The surface covered by this nanobody was made mostly of loops, with a few strand residues and a helical stretch near the C-terminus. It belonged to a Schizophyllaceae protein described only as "Expressed protein", and the sequence used may represent just one of its domains. Nothing here was measured: the complexes were predicted by computer, and each effect on binding was estimated from those models.

Target sequence: MPCAFRLSVIVGPHLPNFGREGYAPTDLDWIHKDVDRDADVYLRVFRATEGGPSGNHWSADWRVGAMADGPMLAGLSAIRKLEVQQDPGHTHLTNWGPRTGMVDMMTAAAQDAFFLGRLSLPQRKHLERIAAWEPVRVPDGIWNCQHWLKSVLKKAVEAGLLEAETVARAVTAAAMVPNRKVTQAERDLGKNRYIL

Starting nanobody: QVQLVESGGGSVQPGESLRLSCQASGRGFIIIAMAWYRQAPGKQRELVARIFDDGSTNYGDSAWGRFTISRDNTRNTVYLQMTSLNVEDTAVYYCNGLVLRLDFPGRQFDYWGRGTQVTVSS

Here is the predicted structure of the unmutated complex.
């Protein structure tokens, strides 16, 4: 018989169930499937508008689907991504496991990508398993998505999927990426754009 | 911030029709897709229908042939037209928005509405 869990008591430094509460974010894997060919895996930095470099969001990702090799629709690409995120209304990060989503490759995100390695599909599946099981810490005001990803990448090196020196260079470069400012043109463009 | 507000829920008899609406509001985002999900008591939330910014659509198994997702050309509103309703369609219907935020560009976010109740009873 399992021990009863008390909601007011969290044992250890990690959230239960990887922080999952409510419903998983959209996964577009069913329409943008990964393909059985080698792919370049990147550490990608998404620049926040505040908080310094530690406020930036990091993912490990690679392009997937038919658009991986073809022209981009409206500048968007499908990526398979390894990350943790803070869901709206939550005070903690959550590991929902690997997911496929869209990224705008015409932004700074395309320019803030640092090579991690060229991996076969089986190697990328192994990397996904490592990320899927990586714990999420109870919030302490310090630990963030970048620490989470560094831990995943360290385990990937230990598993022989990535080279330590390559990872170290990528992490060092990613840590130096500054925030960005929202331009007036972007503020003007930021009115609702619902479906054309 | 993005806000999604559902409306149009209510009680109907089997065989009747109902149209749900979801309006997105706020500033600083681009909508990639809008979707309807539903959750009946004791069941997992399931996709009903999705419409992408290019107009393409996907339907969940439960909606095939009976439900139509559409958008308003005046923007920011998505509809779910439900026909031939039966008691198994009783659920809370949730609007989902898949967006890119301009204050954190290139990164995809999911937003959820609070839901609207649909009840089909004889």
């Amino acid at each position: 018989m399992p021990c009863a869990f008390r909601l007011s008591v969290i044992v250890g430094p990690h959230l239960p169930n990887f922080g999952r509460e409510g419903y998983a974010p959209t996964d577009l894997d069913w329409i943008h499937k990964d393909v059985d060919r080698d792919a370049d895996v990147y550490l990608r930095v998404f620049r926040a508008t505040e908080g310094g470099p530690s406020g930036n969001h990091w993912s490990a990702d690679w392009r997937v689907g038919a658009m991986a090799d073809g022209p981009m629709l409206a500048g968007l690409s499908a990526i398979r991504k390894l990350e943790v995120q803070q869901d709206p209304g939550h005070t903690h990060l959550t590991n929902w496991g690997p997911r496929t989503g869209m990224v705008d490759m015409m932004t700074a995100a395309a320019q803030d990508a640092f090579f991690l390695g060229r991996l076969s599909l089986p190697q990328r599946k192994h990397l996904e398993r490592i990320a899927a099981w990586e714990p999420v810490r109870v919030p302490d005001g310090i630990w963030n998505c970048q620490h989470w990803l560094k831990s995943v990448l360290k385990k990937a090196v230990e598993a022989g999927l990535l080279e330590a020196e390559t990872v170290a260079r990528a992490v060092t470069a990613a840590a130096m990426v500054p925030n960005r400012k929202v331009t007036q043109a972007e503020r003007d463009l930021g009115k609702n754009r619902y479906i054309l | 911030q993005v806000q999604l507000v559902e409306s149009g829920g209510g009680s109907v008899q089997p065989g009747e029709s109902l149209r749900l609406s979801c309006q997105a509001s706020g500033r600083g985002f681009i909508i990639i897709a809008m979707a309807w999900y539903r959750q009946a008591p004791g069941k997992q939330r399931e996709l009903v229908a999705r419409i992408f910014d290019d107009g393409s659509t996907n339907y969940g198994d439960s909606a095939w042939g009976r439900f139509t997702i559409s958008r308003d050309n005046t923007r920011n509103t998505v509809y779910l037209q439900m026909t031939s309703l039966n008691v198994e369609d009783t659920a809370v219907y949730y609007c989902n928005g898949l967006v890119l935020r301009l204050d954190f560009p290139g990164r995809q976010f999911d937003y959820w509405g609070r839901g609207t109740q649909v009840t089909v009873s004889s």

Residues are numbered sequentially along each chain, without an antibody numbering scheme. Each round made one substitution in the reference, meaning the best design up to that point, and was compared with it.

Round 1 made I32Q in the binder's CDR1, and predicted affinity decreased. The isoleucine had rested against target L76 and M102, both hydrophobic. Glutamine brings a polar amide, which such neighbours would probably compensate poorly for the loss of surrounding water. The variant could not be placed reliably on the target, so its own contacts were unknown, and I32 stayed.

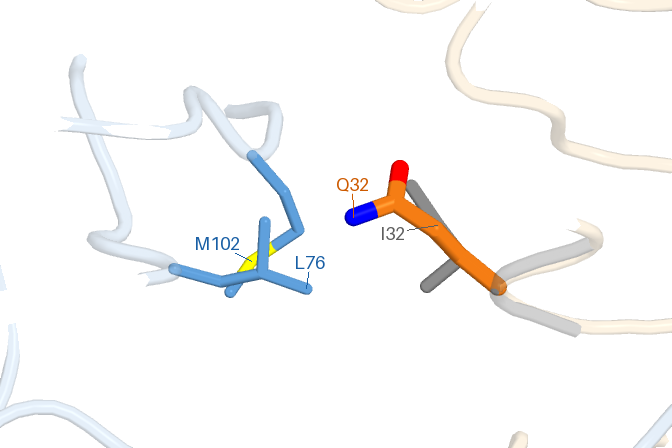
I32Q overlaid on the reference pose, with the old side chain in gray, the new one in orange, and target L76 and M102 in blue. Only one of the repeated predictions is pictured each time, with dashes for its possible hydrogen bonds; the text counts only contacts that most of the models share.

In round 2, F29L in CDR1 left predicted affinity about the same. The phenylalanine had only grazed target G190 and R193, suggesting that its ring had little to contribute. The leucine variant's binding position was uncertain, however, which made that reading tentative. The starting design remained the reference.

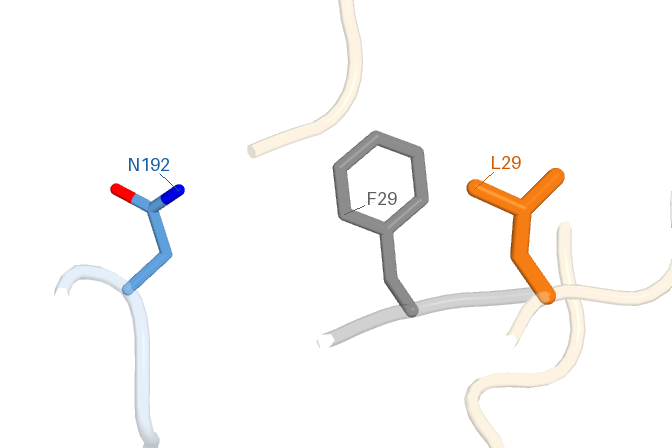
F29L in the binder, shown with target N192.

Predicted affinity was lower with D110W, the CDR3 substitution of round 3. The aspartate had sat against target P25 and T26, hydrogen bonding to both the backbone and the side chain of the threonine. Tryptophan is much bulkier and cannot accept hydrogen bonds as a carboxylate does, so it probably disrupted this arrangement. No dependable pose emerged, and the change was dropped.

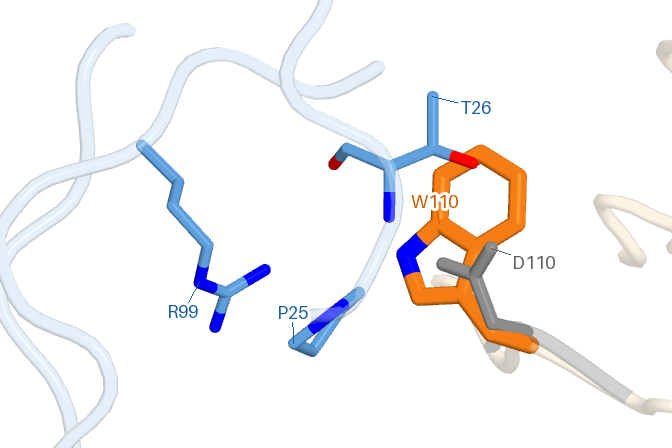
D110W superimposed on the reference pose beside target P25, T26 and R99.

Round 4 tried L100S in CDR3, with no appreciable change in predicted affinity. The leucine had made only glancing contact with target L76, M102 and D104, and the serine made no consistent contact at all. The binder shifted, and its Q108 came to lie against target M102. That gain may have offset a small loss, but the reference kept its leucine.

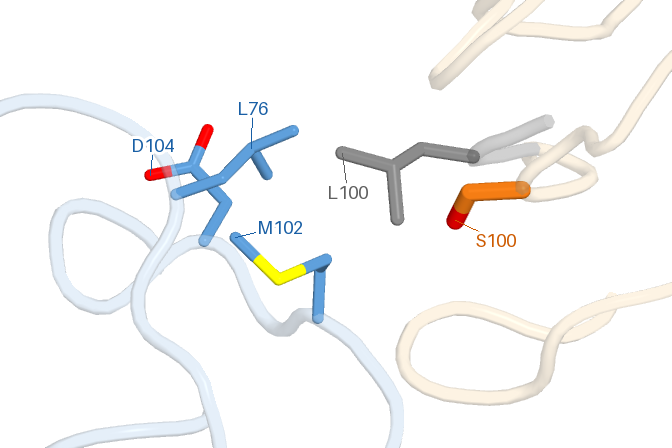
L100S with target L76, M102 and D104.

The modelled interface improved in round 5, with F52L in CDR2. Whereas the phenylalanine had just brushed target L28, the leucine settled against target W30. A tryptophan offers a broad face for hydrophobic contact, and the smaller, branched side chain apparently fitted it better than the rigid ring could. F52L became part of the reference.

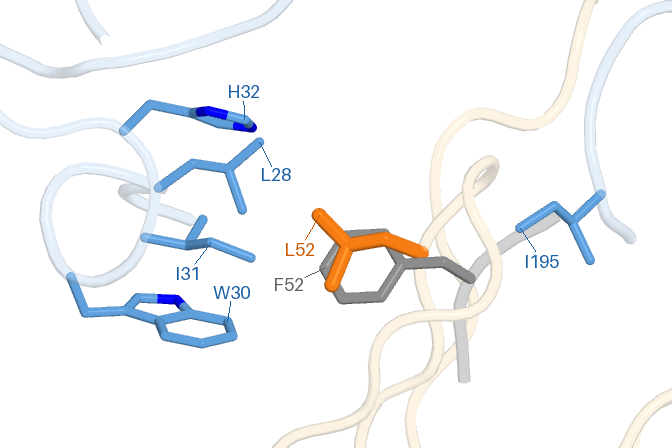
F52L among target L28, W30, I31, H32 and I195.

Round 6 introduced L102Q in CDR3, and predicted affinity decreased sharply. In the reference, this leucine lay against target L189 in the C-terminal helical stretch. Glutamine is similar in size but polar, so the loss of a hydrophobic contact was a plausible cause. The variant gave no trustworthy pose in which to check this, and it was set aside.

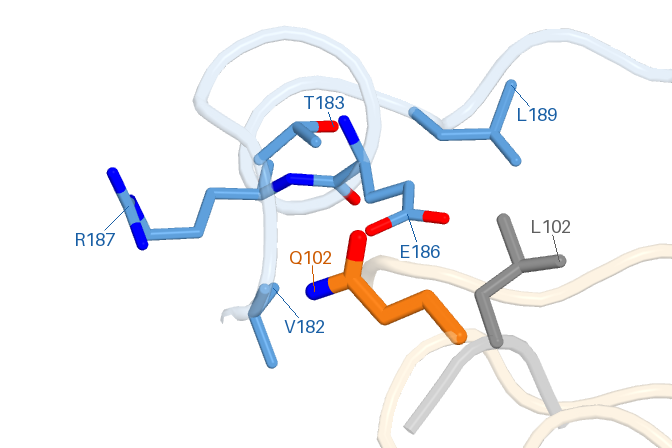
L102Q laid over the reference pose, with target V182, T183, E186, R187 and L189.

With N58S in CDR2, round 7 gave much lower predicted affinity. The asparagine had leaned on target W30, the same tryptophan met by binder L52. A flat amide can lie along an aromatic ring, and serine may have been too short to do that job. The model left the variant's placement unresolved, and N58 was retained.

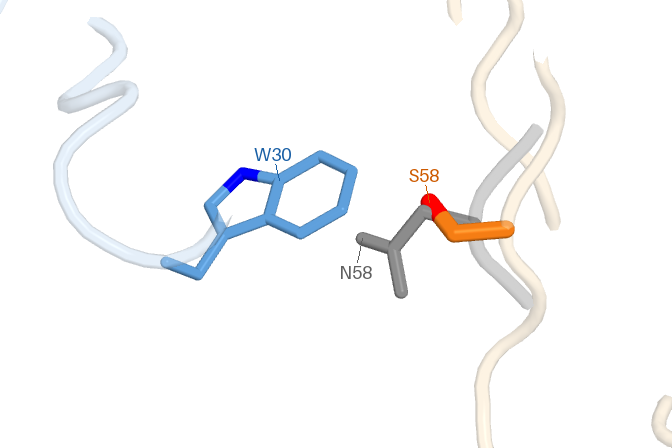
N58S overlaid on the reference pose next to target W30.

In round 8, G106T in CDR3 made the modelled interface deteriorate badly. The glycine had been in faint contact with target F46, M102 and V103. Lacking a side chain, glycine fits tight spaces and allows backbone angles that a branched residue such as threonine resists. Either crowding or loop strain could have explained the loss, but there was no reliable pose to distinguish them. The glycine stayed.

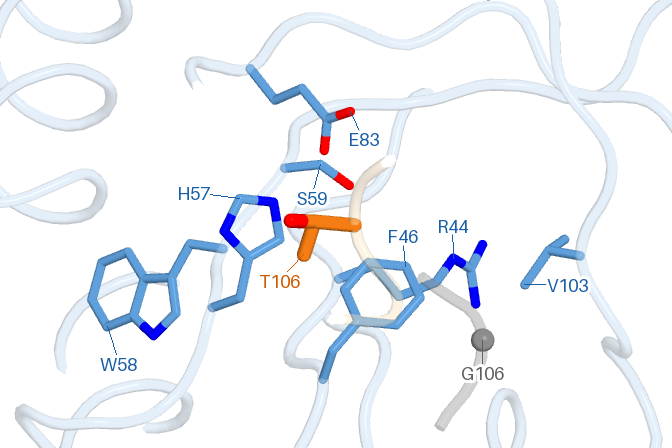
G106T on the reference pose, with nearby target residues including F46, H57, E83 and V103.

Round 9 tested N58A in CDR2, and predicted affinity was lower. Like serine, alanine removed the amide that had lain against target W30, and this variant also could not be positioned with confidence. Both results suggested that a short side chain, polar or not, could not replace asparagine here. The contacts did not explain why alanine cost less than serine. The reference was unchanged.

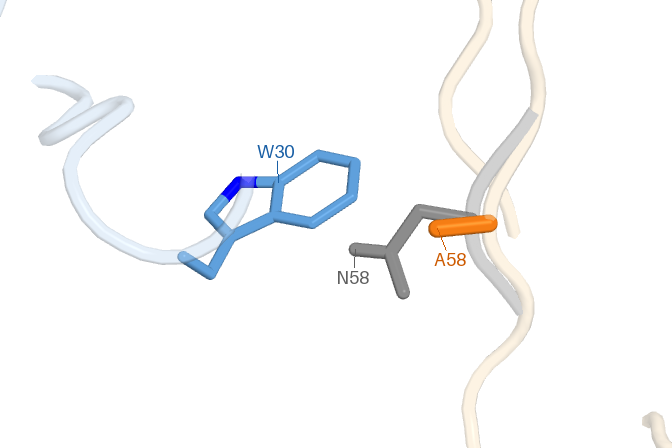
N58A superimposed on the reference pose, with target W30.

D110W returned in round 10, now alongside F52L, and predicted affinity was far lower than for the reference. Binder D110 had still been nestled against target P25 and T26, hydrogen bonded to the latter, and the tryptophan variant again lacked a credible pose. The improvement in CDR2 evidently had not made this CDR3 contact dispensable, and the aspartate was kept.

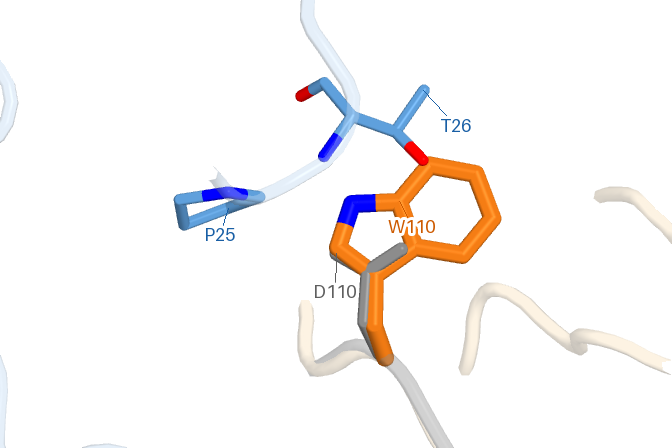
D110W laid over the reference pose near target P25 and T26.

Round 11 made Q108N in CDR3, and predicted affinity increased greatly. Asparagine carries the same amide as glutamine on a side chain one carbon shorter. It preserved the contact with target G101 and the hydrogen bond to the backbone of target M102, while its own backbone gained a hydrogen bond to target Q85.

Nearby, the backbone of binder G106 formed a hydrogen bond with target K81, although binder F104 lost contact with target A48 and binder R107 with target F46. The shorter side chain may have drawn the loop's backbone into a better position for hydrogen bonding. The reference became F52L/Q108N.

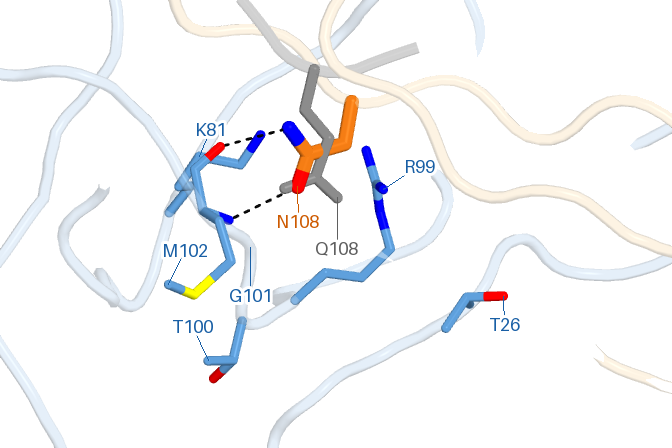
Q108N surrounded by target T26, K81, R99, T100, G101 and M102.

The modelled interface deteriorated with I31T in CDR1, the substitution of round 12. Binder I31 had rested on target L196, whereas the smaller, more polar threonine found no stable partner. The pose moved, and binder R71 lost its contact with L196 too. In their place, binder F104 reached L196, while binder D103 met target E186 and made a backbone hydrogen bond to target R180. These gains apparently did not make up for the original hydrophobic fit, and I31 was retained.

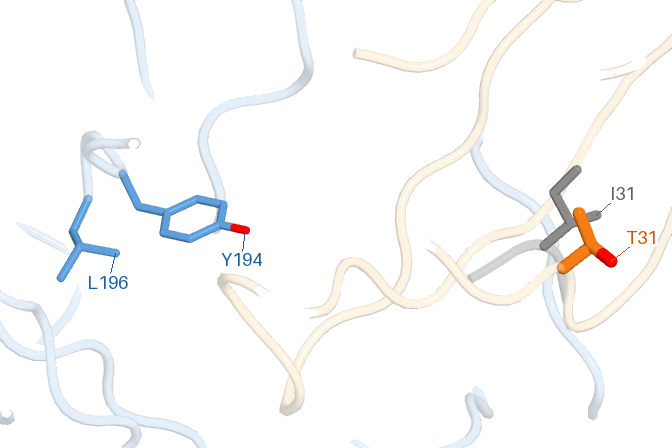
Binder I31T with target Y194 and L196.

Round 13 brought P105G in CDR3, and predicted affinity was higher. The proline had pressed against target A109, while the glycine only skimmed target F46 and R47, so the benefit seemed to arise elsewhere. Binder N96 gained a hydrogen bond to target T26, and binder R107 regained target F46 and hydrogen bonded to target Q85. In exchange, the bond from binder G106 to target K81 disappeared, as did the contact of binder N108 with target G101.

Proline restricts the backbone, and replacing it with glycine may have let its neighbours settle more favorably. F52L/P105G/Q108N was carried forward as the reference.

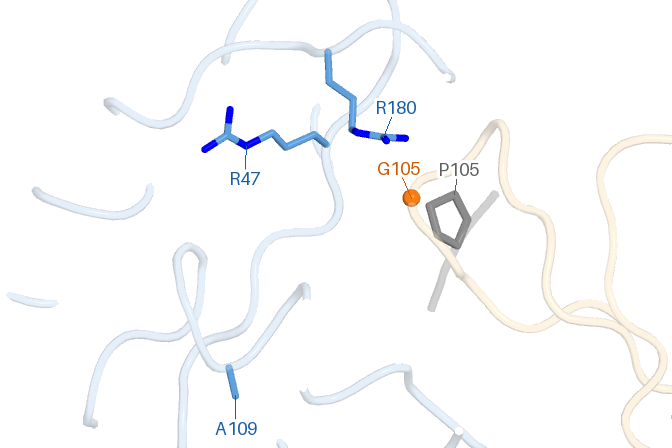
P105G with target R47, A109 and R180.

Predicted affinity held steady in round 14, with S56D in CDR2. The aspartate made fuller contact with target I31 than the serine had, and a backbone hydrogen bond appeared between binder G28 and target L189. A charged group is a poor partner for isoleucine, which may be why the added contact brought no net gain. The substitution was not adopted.

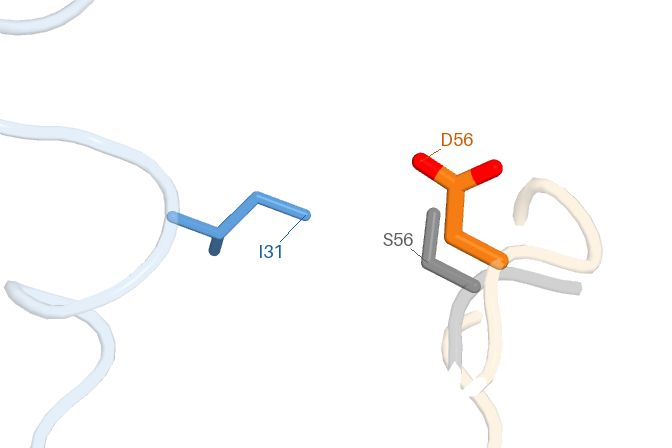
Binder S56D beside target I31.

Round 15 tried D110H in CDR3, and predicted affinity decreased steeply. The reference aspartate still contacted target P25 and hydrogen bonded to target T26, but where the histidine variant would sit was unclear. Histidine is smaller than tryptophan and can accept a hydrogen bond, yet it too failed to replace aspartate. This pointed to a site suited to a compact carboxylate, although size and charge had not been tested separately. D110 remained.

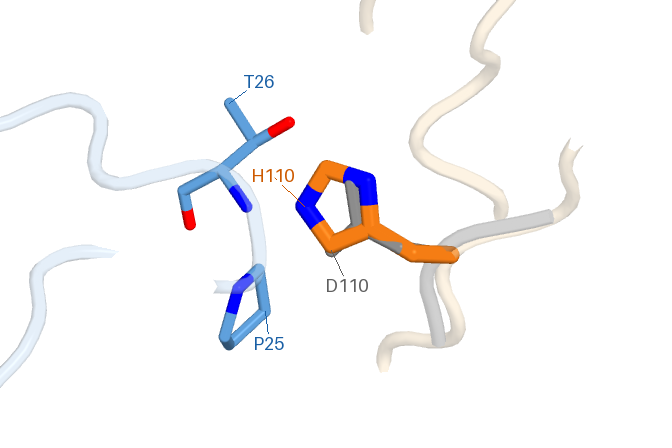
D110H overlaid on the reference pose, with target P25 and T26.

In round 16, F109L in CDR3 lowered predicted affinity. The phenylalanine had lain against target Q85 and P88, whereas leucine made only marginal contact with these and Q86. Binder R107 and N108 both lost their hydrogen bonds to target Q85, and binder N76 parted from target Y194. A new backbone hydrogen bond between binder G28 and target R187 did not compensate. The ring probably helped hold its neighbours in place as well as covering the target, and it stayed in the reference.

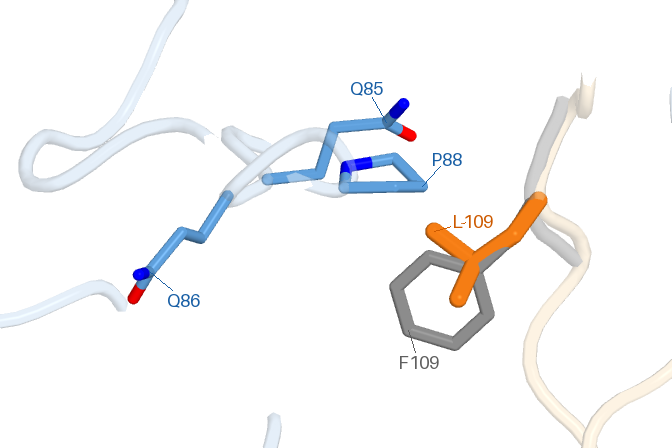
F109L with target Q85, Q86 and P88.

F29A in CDR1 made essentially no difference to predicted affinity in round 17. Both the old and new residues touched target G190 only lightly, and the loss of contact between binder L102 and target E186 carried no evident cost. Together with F29L, this suggested that the interface depended little on a large side chain at position 29. With nothing gained, F29 was kept.

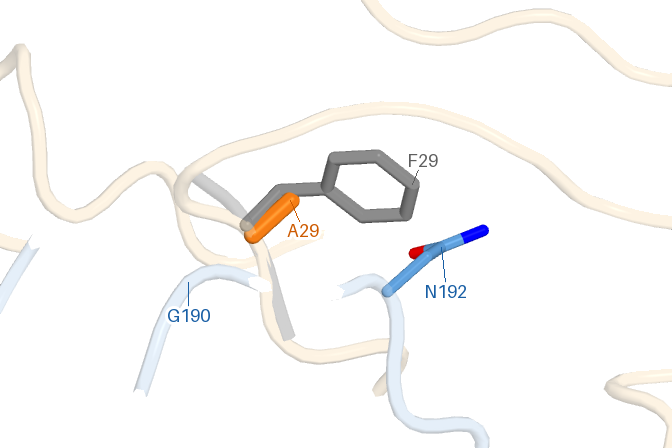
F29A near target G190 and N192.

Round 18 made Y111R in CDR3, and the modelled interface deteriorated. The tyrosine had rested against target P88, while arginine formed no lasting contact. The hydrogen bonds from binder R107 and N108 to target Q85 were lost, along with the contact between binder I31 and target Y194. Aromatic rings pair well with proline, and a flexible, charged side chain presumably could not provide the same support. The change was rejected.

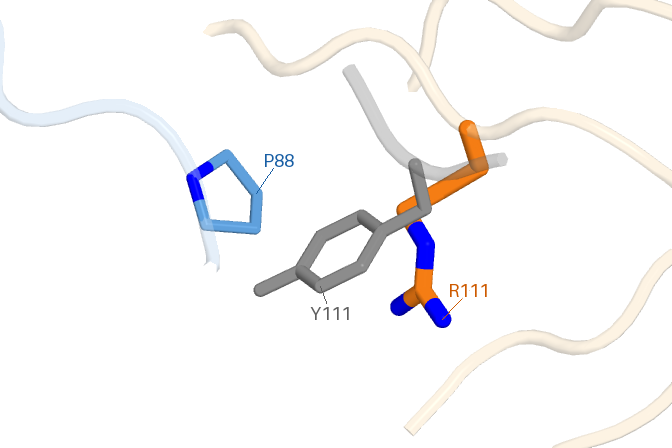
Y111R next to target P88.

The best design overall was F52L/P105G/Q108N. Its predicted affinity was much higher than that of the starting nanobody, and its interface was modelled with confidence.

Final sequence: QVQLVESGGGSVQPGESLRLSCQASGRGFIIIAMAWYRQAPGKQRELVARILDDGSTNYGDSAWGRFTISRDNTRNTVYLQMTSLNVEDTAVYYCNGLVLRLDFGGRNFDYWGRGTQVTVSS

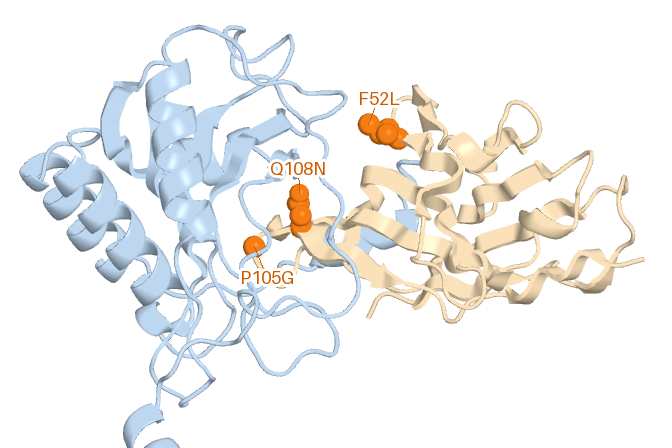
The whole final complex, with the target in pale blue, the binder in pale orange and the substituted positions of F52L/P105G/Q108N as orange spheres.

For a binder to this surface, the predictions favored a CDR3 that combined short polar side chains with aromatic support. Binder D110 hydrogen bonded to target T26, and binder N108 to target Q85 and M102. The rings of binder F109 and Y111 lay against target P88, and replacing either also cost hydrogen bonds to Q85. Glycine was preferred at binder positions 105 and 106, just ahead of R107, which met target F46, H57 and Q85.

Around that core, the models favored well-fitted, mostly hydrophobic contacts. Target W30 was best served by leucine at binder position 52 and asparagine at 58. Binder I31 and L102 engaged the target's C-terminal region, and binder I32 covered target M102. Binder positions 29, 56 and 100 tolerated the substitutions tried but gained nothing from them.

The predictions argued against polar replacements at binder positions 31, 32 and 102, shorter side chains at 58, threonine at 106, rings at 110, and the loss of the aromatic rings at 109 and 111.